Designing a minibinder against an SRPBCC domain protein from Methylobacterium

The chemical problem at this site was one of mixed demands. The target, an SRPBCC domain-containing protein from Methylobacterium, presented a strand with backbone groups available for hydrogen bonding, patches of aliphatic and aromatic side chains, and charged residues scattered among them. A binder had to cover the greasy surface without stranding the polar groups.

The target sequence: MSKDPIISLAKIAKKIKVRDHYLACRLETKADDAYRAWRDPNSFLRWFVPPELSVVSYEHDDAMNKIVLENNLGDEIGYRLRYNRDKPNSIIQLSVGLYFDDQREGENEASFTVKFDELSELCDMLGEETKVTFVQLLIRHPTVSAWYSADGCGLHKQWTSAFERYVARAEAR

The starting binder, 64 residues long: MTAEELVKKMLRVAIEAIKKNKREAYSIDFDSDGDDDDEYDPDELVDLGKKIYLEAVKIVKEEQ

Backbone model:
Amino acid sequence: MSKDPIISLAKIAKKIKVRDHYLACRLETKADDAYRAWRDPNSFLRWFVPPELSVVSYEHDDAMNKIVLENNLGDEIGYRLRYNRDKPNSIIQLSVGLYFDDQREGENEASFTVKFDELSELCDMLGEETKVTFVQLLIRHPTVSAWYSADGCGLHKQWTSAFERYVARAEAR
Amino acid sequence: MTAEELVKKMLRVAIEAIKKNKREAYSIDFDSDGDDDDEYDPDELVDLGKKIYLEAVKIVKEEQ
Repeated sequence: MSKDPIISLAKIAKKIKVRDHYLACRLETKADDAYRAWRDPNSFLRWFVPPELSVVSYEHDDAMNKIVLENNLGDEIGYRLRYNRDKPNSIIQLSVGLYFDDQREGENEASFTVKFDELSELCDMLGEETKVTFVQLLIRHPTVSAWYSADGCGLHKQWTSAFERYVARAEAR
Repeated sequence: MTAEELVKKMLRVAIEAIKKNKREAYSIDFDSDGDDDDEYDPDELVDLGKKIYLEAVKIVKEEQ
């Protein structure tokens, strides 16, 4: 029993084949604040965009964000972020496409699933006075090949760095 | 990847992250080299990830 956390947790897991890049963090903030950093356009832009790139344009509505970025050579890269699910303070699911990629919608787009959980148990265990929110970002690719392509061209590193900026921004405020 | 292998990997990485003082951000790469007609629910994976993180917190605290 005491050595069985792996066995206990494995009972609720499935045997799976996975095309995922998974990120997680603990924020000392309310789930509302953690969630709004994704949904407030100004907040999202500030942590998502790499500091070495400039924003050429940013178009947004409730369902879609389009971001055009450029490097110091003038090369442009675009993002299309479509919100498929949006339950405030709980879960966001996005389709994430690259603008210069003219491939068919849905076949080459990554999926971001963002889950927010306020953890009263964690606060008690750590002796903390503030709310703690556990944030998970599950990045899923449509195929194993797409996963390897994204990894090989540095997208996973780029998205991990963005997530680290998200965490750092929450800690500074 | 088996359920046990998944849990072991996630738990190990979470424990390592918690032992760092200043931040508890962590990442895990999941990939497969086979044909894949199996689907799993992303909601189930993030539910599992929360449970694994809480177990990791418990393990680290008990070691102190």

This binder laid a strand alongside target Val18 to Ala24, with two helices covering the neighbouring surface. Every structure and outcome here was computed, and none was measured. Residues belong to the binder unless marked as the target's.

1. With Glu24 to Tyr and Val46 to Ile, predicted affinity held level, and the starting binder remained the working design. Tyr24 only grazed the target. Ile46 kept valine's contacts with target Lys115, Gln136 and Leu138, so the extra carbon found no new partner.

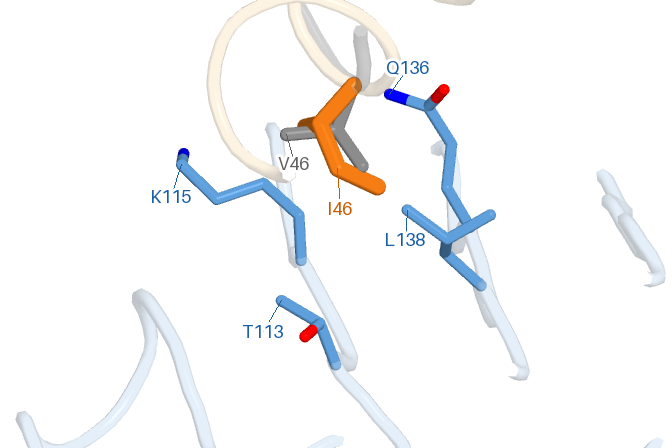
Val46 to Ile near target Lys115, Gln136 and Leu138, with the old side chain gray, the new one orange and target residues blue. Dashes in these pictures mark polar contacts in a single prediction; a bond that most other predictions lack is treated as absent in the text.

2. Ser27 to Gly, Gly34 to Asp and Tyr40 to Val made predicted affinity fall sharply. The binder adopted a different pose. Gly27 lost target Leu23, Asp34 found no steady partner, and Val40 lacked tyrosine's packing on target Ile16 and Val18 and its side-chain hydrogen bonds to target Asp20 and Arg140. Any of the three could have contributed.

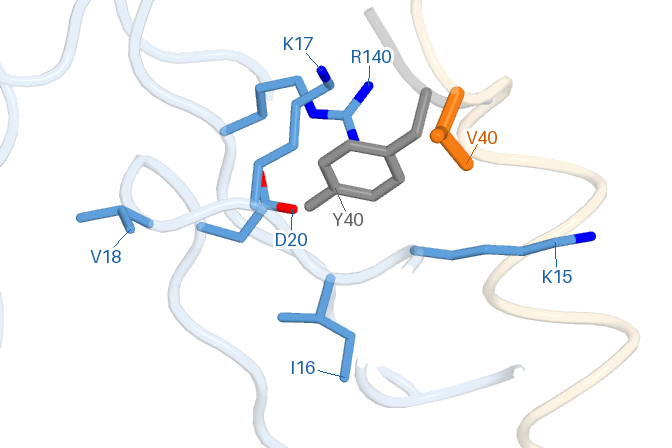
Tyr40 to Val near target Ile16, Val18, Asp20 and Arg140.

3. After Ile28 to Val, Ser32 to Asn and Asp43 to Glu, predicted affinity rose, and this became the working design. Val28 preserved the pairing with target Tyr22. Asn32 reached target Val144 and Tyr148, while the longer Glu43 kept the salt bridge to target Arg85 and added packing on target Ile91. Extra reach may have helped, though no mutation was tested alone.

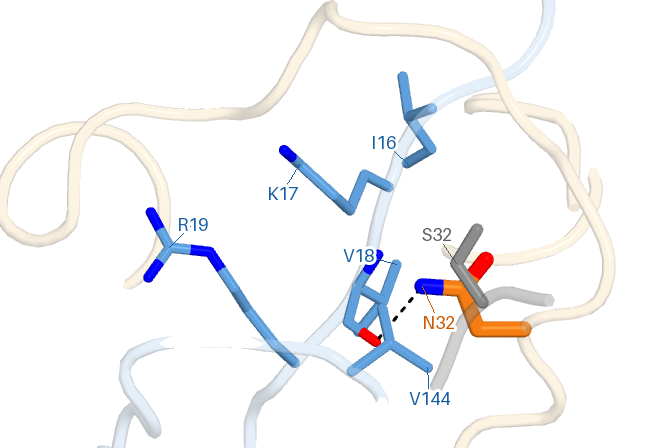
Ser32 to Asn near target Lys17, Val18 and Val144.

4. Tyr40 to Phe with Val46 to Ala gave a design expected to be a weaker binder. Phe40 still contacted target Ile16 and Arg140, but Ala46 lost its packing on target Gln136 and Leu138. Since isoleucine had been tolerated there, position 46 plausibly needed more bulk than a methyl group.

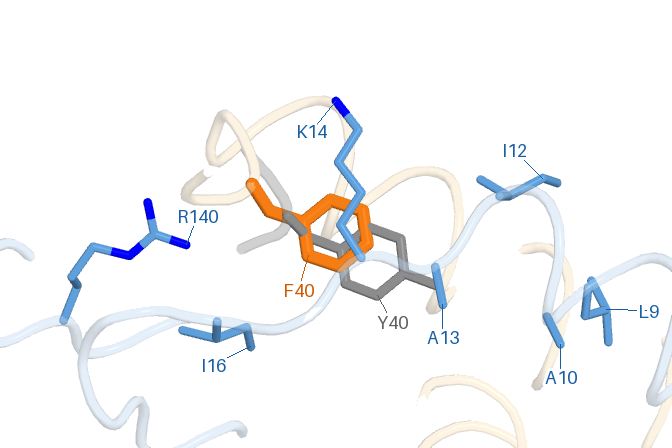
Tyr40 to Phe near target Ala13, Lys14, Ile16 and Arg140.

5. With Glu24 to Asp and Phe30 to Leu, the modelled interaction got stronger, and both mutations entered the working design. Asp24 formed a salt bridge with target Arg26, which glutamate had not. Leu30 gave up target Tyr22 but made backbone hydrogen bonds with target Arg19 and Asp20, perhaps because a smaller side chain let the strands settle together.

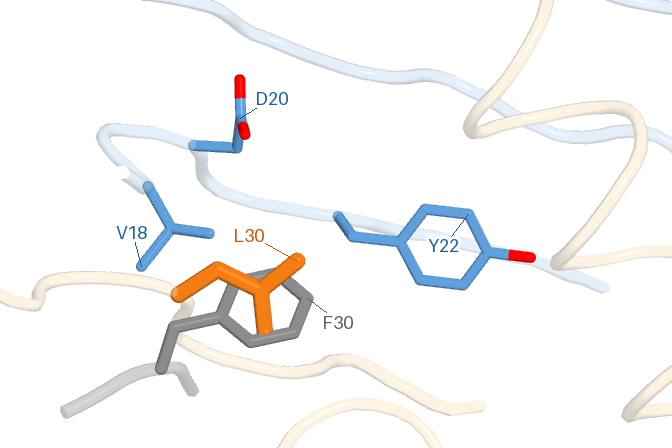
Phe30 to Leu near target Val18, Asp20 and Tyr22.

6. Asp31 to Tyr and Glu43 to Trp left predicted affinity about the same, so neither was kept. Tyr31 still lay against target Trp147 and Tyr148 but lost the hydrogen bonds to the latter. Trp43 traded the salt bridge for wider packing across target Ile91, Gln93 and Thr113, which may have compensated.

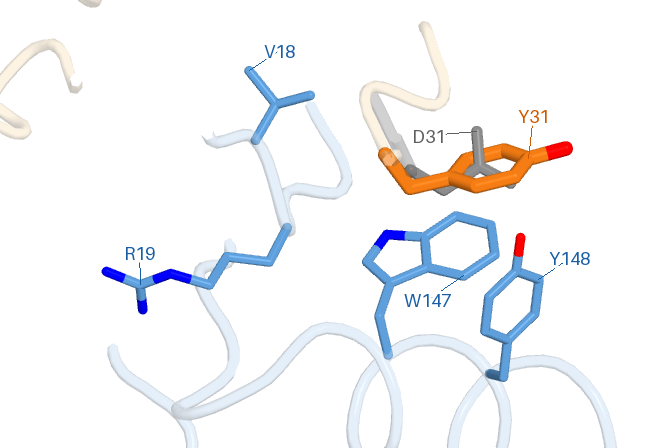
Asp31 to Tyr near target Trp147 and Tyr148.

7. For Asp31 to Phe and Leu48 to Phe, predicted affinity was lower. Both rings added contacts, Phe31 with target Val144 and Phe48 with target Ile12 and Ala13. However, the hydrogen bonds to target Tyr148 disappeared, as did those from Lys22 and Arg23 to target Arg26. Because Tyr31 had been tolerated, the bulkier Phe48 was the likelier suspect.

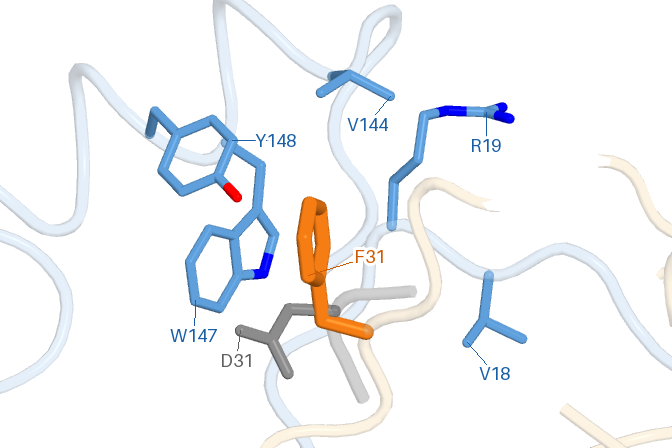
Asp31 to Phe near target Val144, Trp147 and Tyr148.

8. The modelled interaction got weaker with Tyr26 to Phe and Glu55 to Asp. Phe26 stayed paired with target Ala24 but exchanged target Tyr22 for Phe134, and the shorter Asp55 lost its packing on target Ile6. Farther away, the salt bridge from Arg23 to target Glu171 broke.

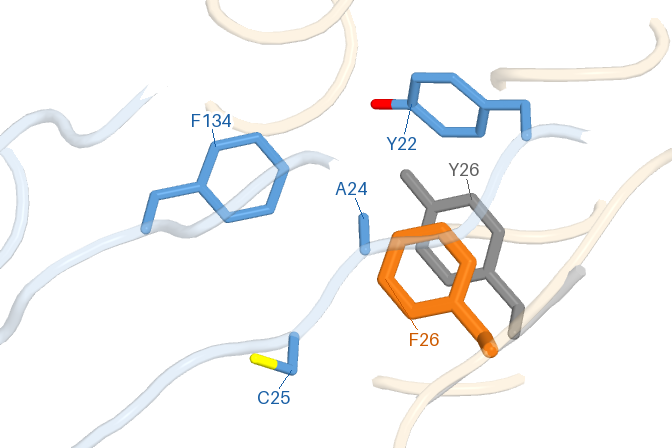
Tyr26 to Phe near target Tyr22, Ala24 and Phe134.

9. Asp41 to Asn and Leu45 to Tyr produced a design expected to be a much weaker binder. Asn41 removed a negative charge near target Arg140. Tyr45 reached target Tyr22, but Pro42 lost target Arg140 and Val46 lost target Leu138, suggesting that the larger ring disturbed the seating of this helix.

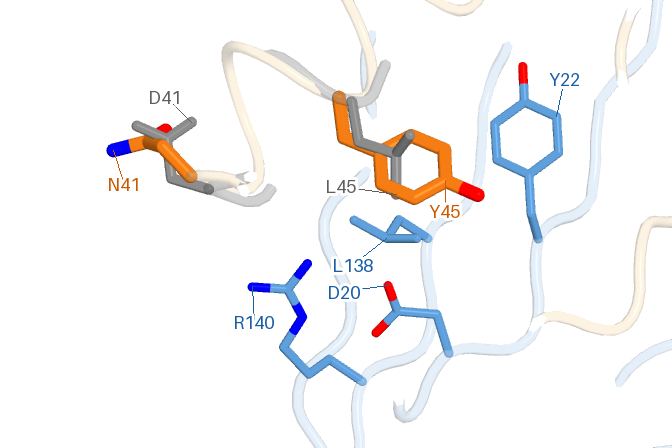
Leu45 to Tyr and Asp41 to Asn near target Tyr22, Leu138 and Arg140.

10. When Met10 to Phe accompanied Tyr26 to Phe, predicted affinity fell steeply. Both positions kept their partners, including target Tyr22, so their own contacts did not explain the drop. Elsewhere, Met1 and Leu30 lost backbone hydrogen bonds to target Ile16 and Arg19, respectively.

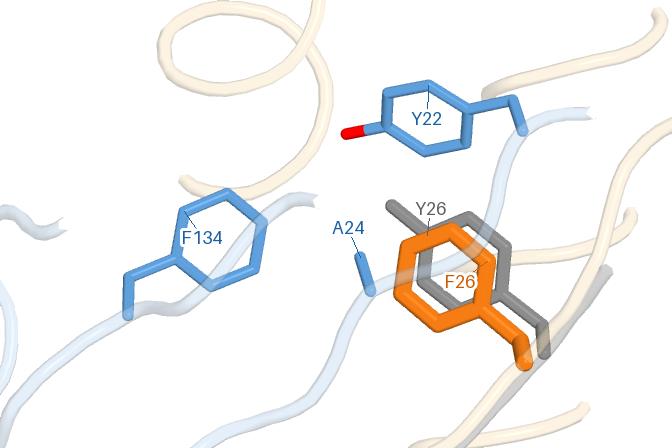
Tyr26 to Phe near target Tyr22, Ala24 and Phe134.

11. Glu4 to Ala and Asp31 to Ala made no appreciable difference to predicted affinity, and the working design stood. Ala4 rested against target Ala10. Ala31 still touched target Trp147 and Tyr148 without hydrogen bonding, another sign that aspartate's bonds there were dispensable.

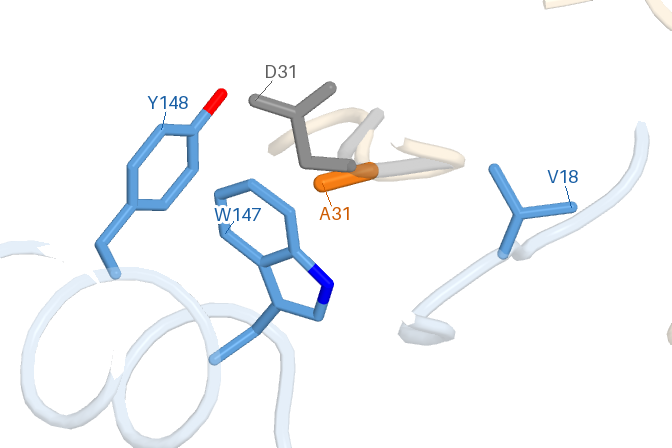
Asp31 to Ala near target Trp147 and Tyr148.

12. With Asp36 to Ala and Asp47 to Gln, the modelled interaction got far weaker. These positions only brushed target Lys17 and Lys115, before and after, yet the pose shifted and Met1 and Arg23 lost backbone hydrogen bonds. Direct contacts explained little, though removing two acids near lysines may have reduced longer-range attraction.

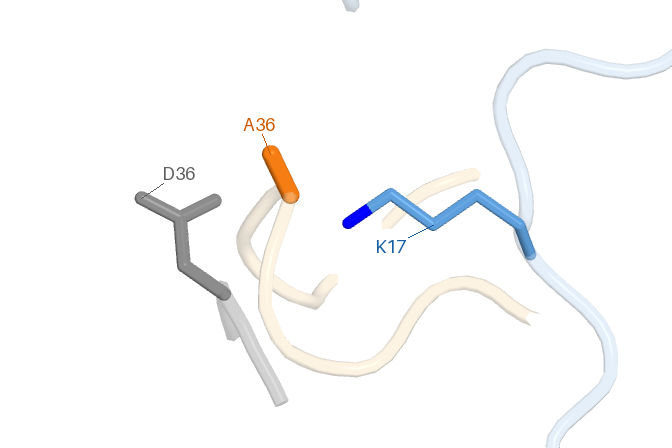
Asp36 to Ala near target Lys17, with the old binder superimposed on the new pose.

13. Predicted affinity was essentially unchanged by Asp38 to Glu and Lys51 to Glu, and neither was carried forward. Glu38 retained the salt bridge to target Lys14 and added a backbone bond to target Lys15, so either acid seemed to serve. Position 51 stayed peripheral, just skimming target Ile6.

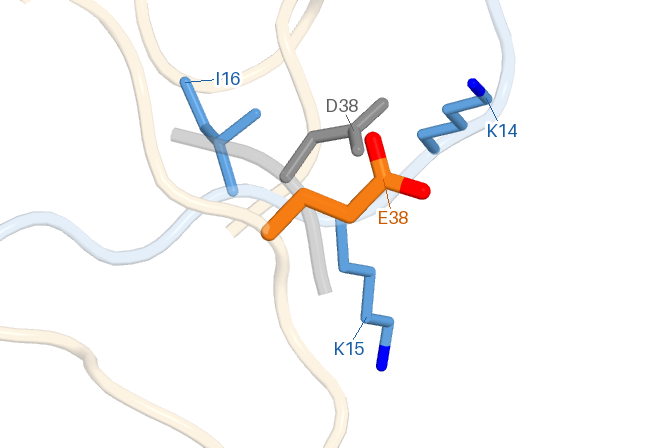
Asp38 to Glu near target Lys14, Lys15 and Ile16.

14. Lys22 to Val and Asp37 to Ser led to a much lower predicted affinity. Lys22 had made a backbone hydrogen bond to target Arg26, whereas Val22 lay against target Ile16 in a different pose. Position 37 had no steady contact either way, leaving the cause of the rearrangement unclear.

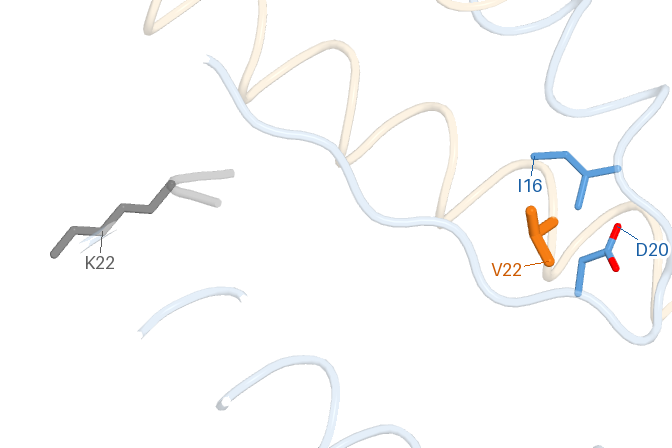
Lys22 to Val near target Ile16 and Asp20, with the old binder superimposed on the new pose.

15. Combining Met1 to Gln, Asp33 to Ser and Tyr53 to Trp lowered predicted affinity. Gln1 let go of target Ile16 and Val18, and Ser33 of target Val144. Trp53 kept target Leu119 and Phe134 and reached target Arg26, possibly crowding Arg23 and Asp24, which both lost contacts with that arginine.

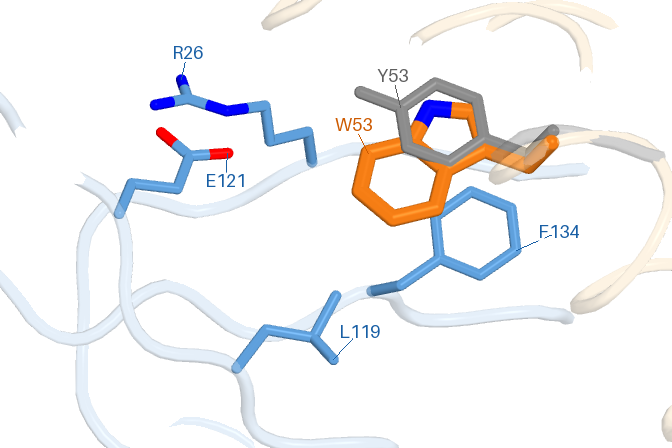
Tyr53 to Trp near target Arg26, Leu119 and Phe134.

16. Glu4 to Asn, Asp24 to Glu and Asp38 to Lys yielded what was expected to be a weaker binder. Asn4 touched target Ala10, but two salt bridges vanished. Glu24 again failed to engage target Arg26, suggesting that length mattered as well as charge, and Lys38 put a positive charge beside target Lys14.

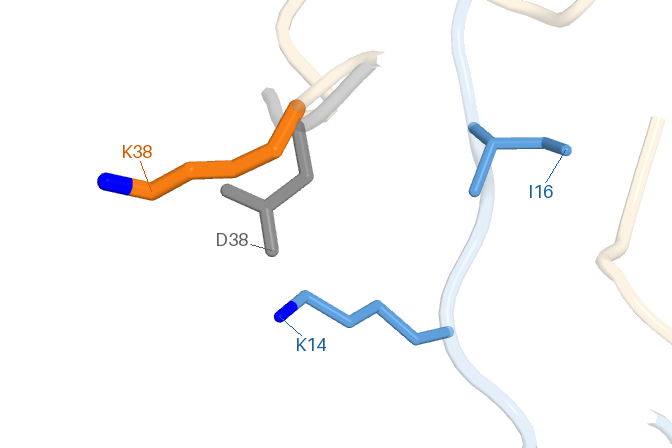
Asp38 to Lys near target Lys14 and Ile16.

17. After Val28 to Arg and Tyr53 to Arg, predicted affinity was far lower. The binder could no longer be placed reliably. Val28 had rested on target Tyr22, and Tyr53 on target Leu119 and Phe134, so long, charged side chains probably suited these hydrophobic patches poorly.

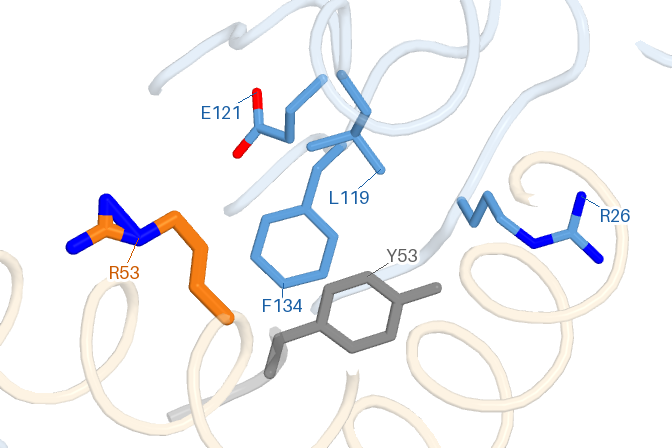
Tyr53 to Arg near target Arg26, Leu119 and Phe134, with the variant superimposed on the earlier pose.

The best binder was design 5, carrying Glu24 to Asp, Ile28 to Val, Phe30 to Leu, Ser32 to Asn and Asp43 to Glu. Its interface was modelled with confidence, and its predicted affinity was far higher than at the start.

The final sequence: MTAEELVKKMLRVAIEAIKKNKRDAYSVDLDNDGDDDDEYDPEELVDLGKKIYLEAVKIVKEEQ

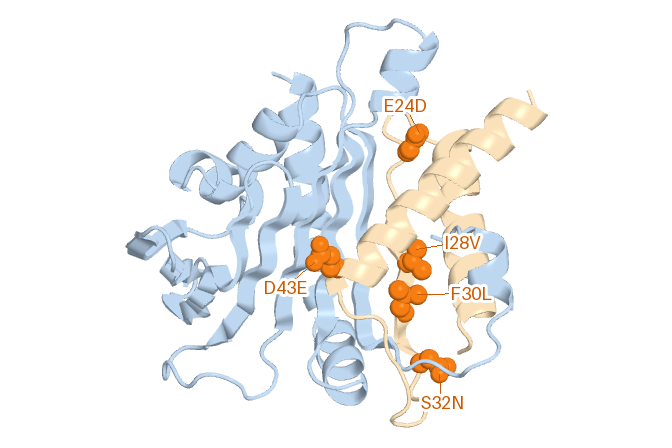
The final complex, with the target pale blue, the binder pale orange and the mutated side chains as orange spheres.

Although mutations always came in groups, the predictions favored a consistent arrangement. At its centre was backbone pairing from Tyr26, Val28, Leu30 and Asn32 to the target strand, with modest aliphatic side chains at 28 and 30. Beside it, Leu45 and a branched residue at 46 covered target Leu138, while Tyr40 covered target Ile16 and Tyr53 covered target Leu119 and Phe134.

Around this core, the predictions favored acids facing target bases: Asp24 at Arg26, Asp or Glu38 at Lys14, and Glu43 at Arg85, though tryptophan was tolerated at 43. Positions 4 and 31 were permissive. The changes to avoid were those found in designs with lower predicted affinity: larger rings at 10, 45 or 48, phenylalanine at 26, small residues at 40 or 46, arginine on the hydrophobic patches, and removal of acids near the target's lysines and arginines, even where they hardly touched.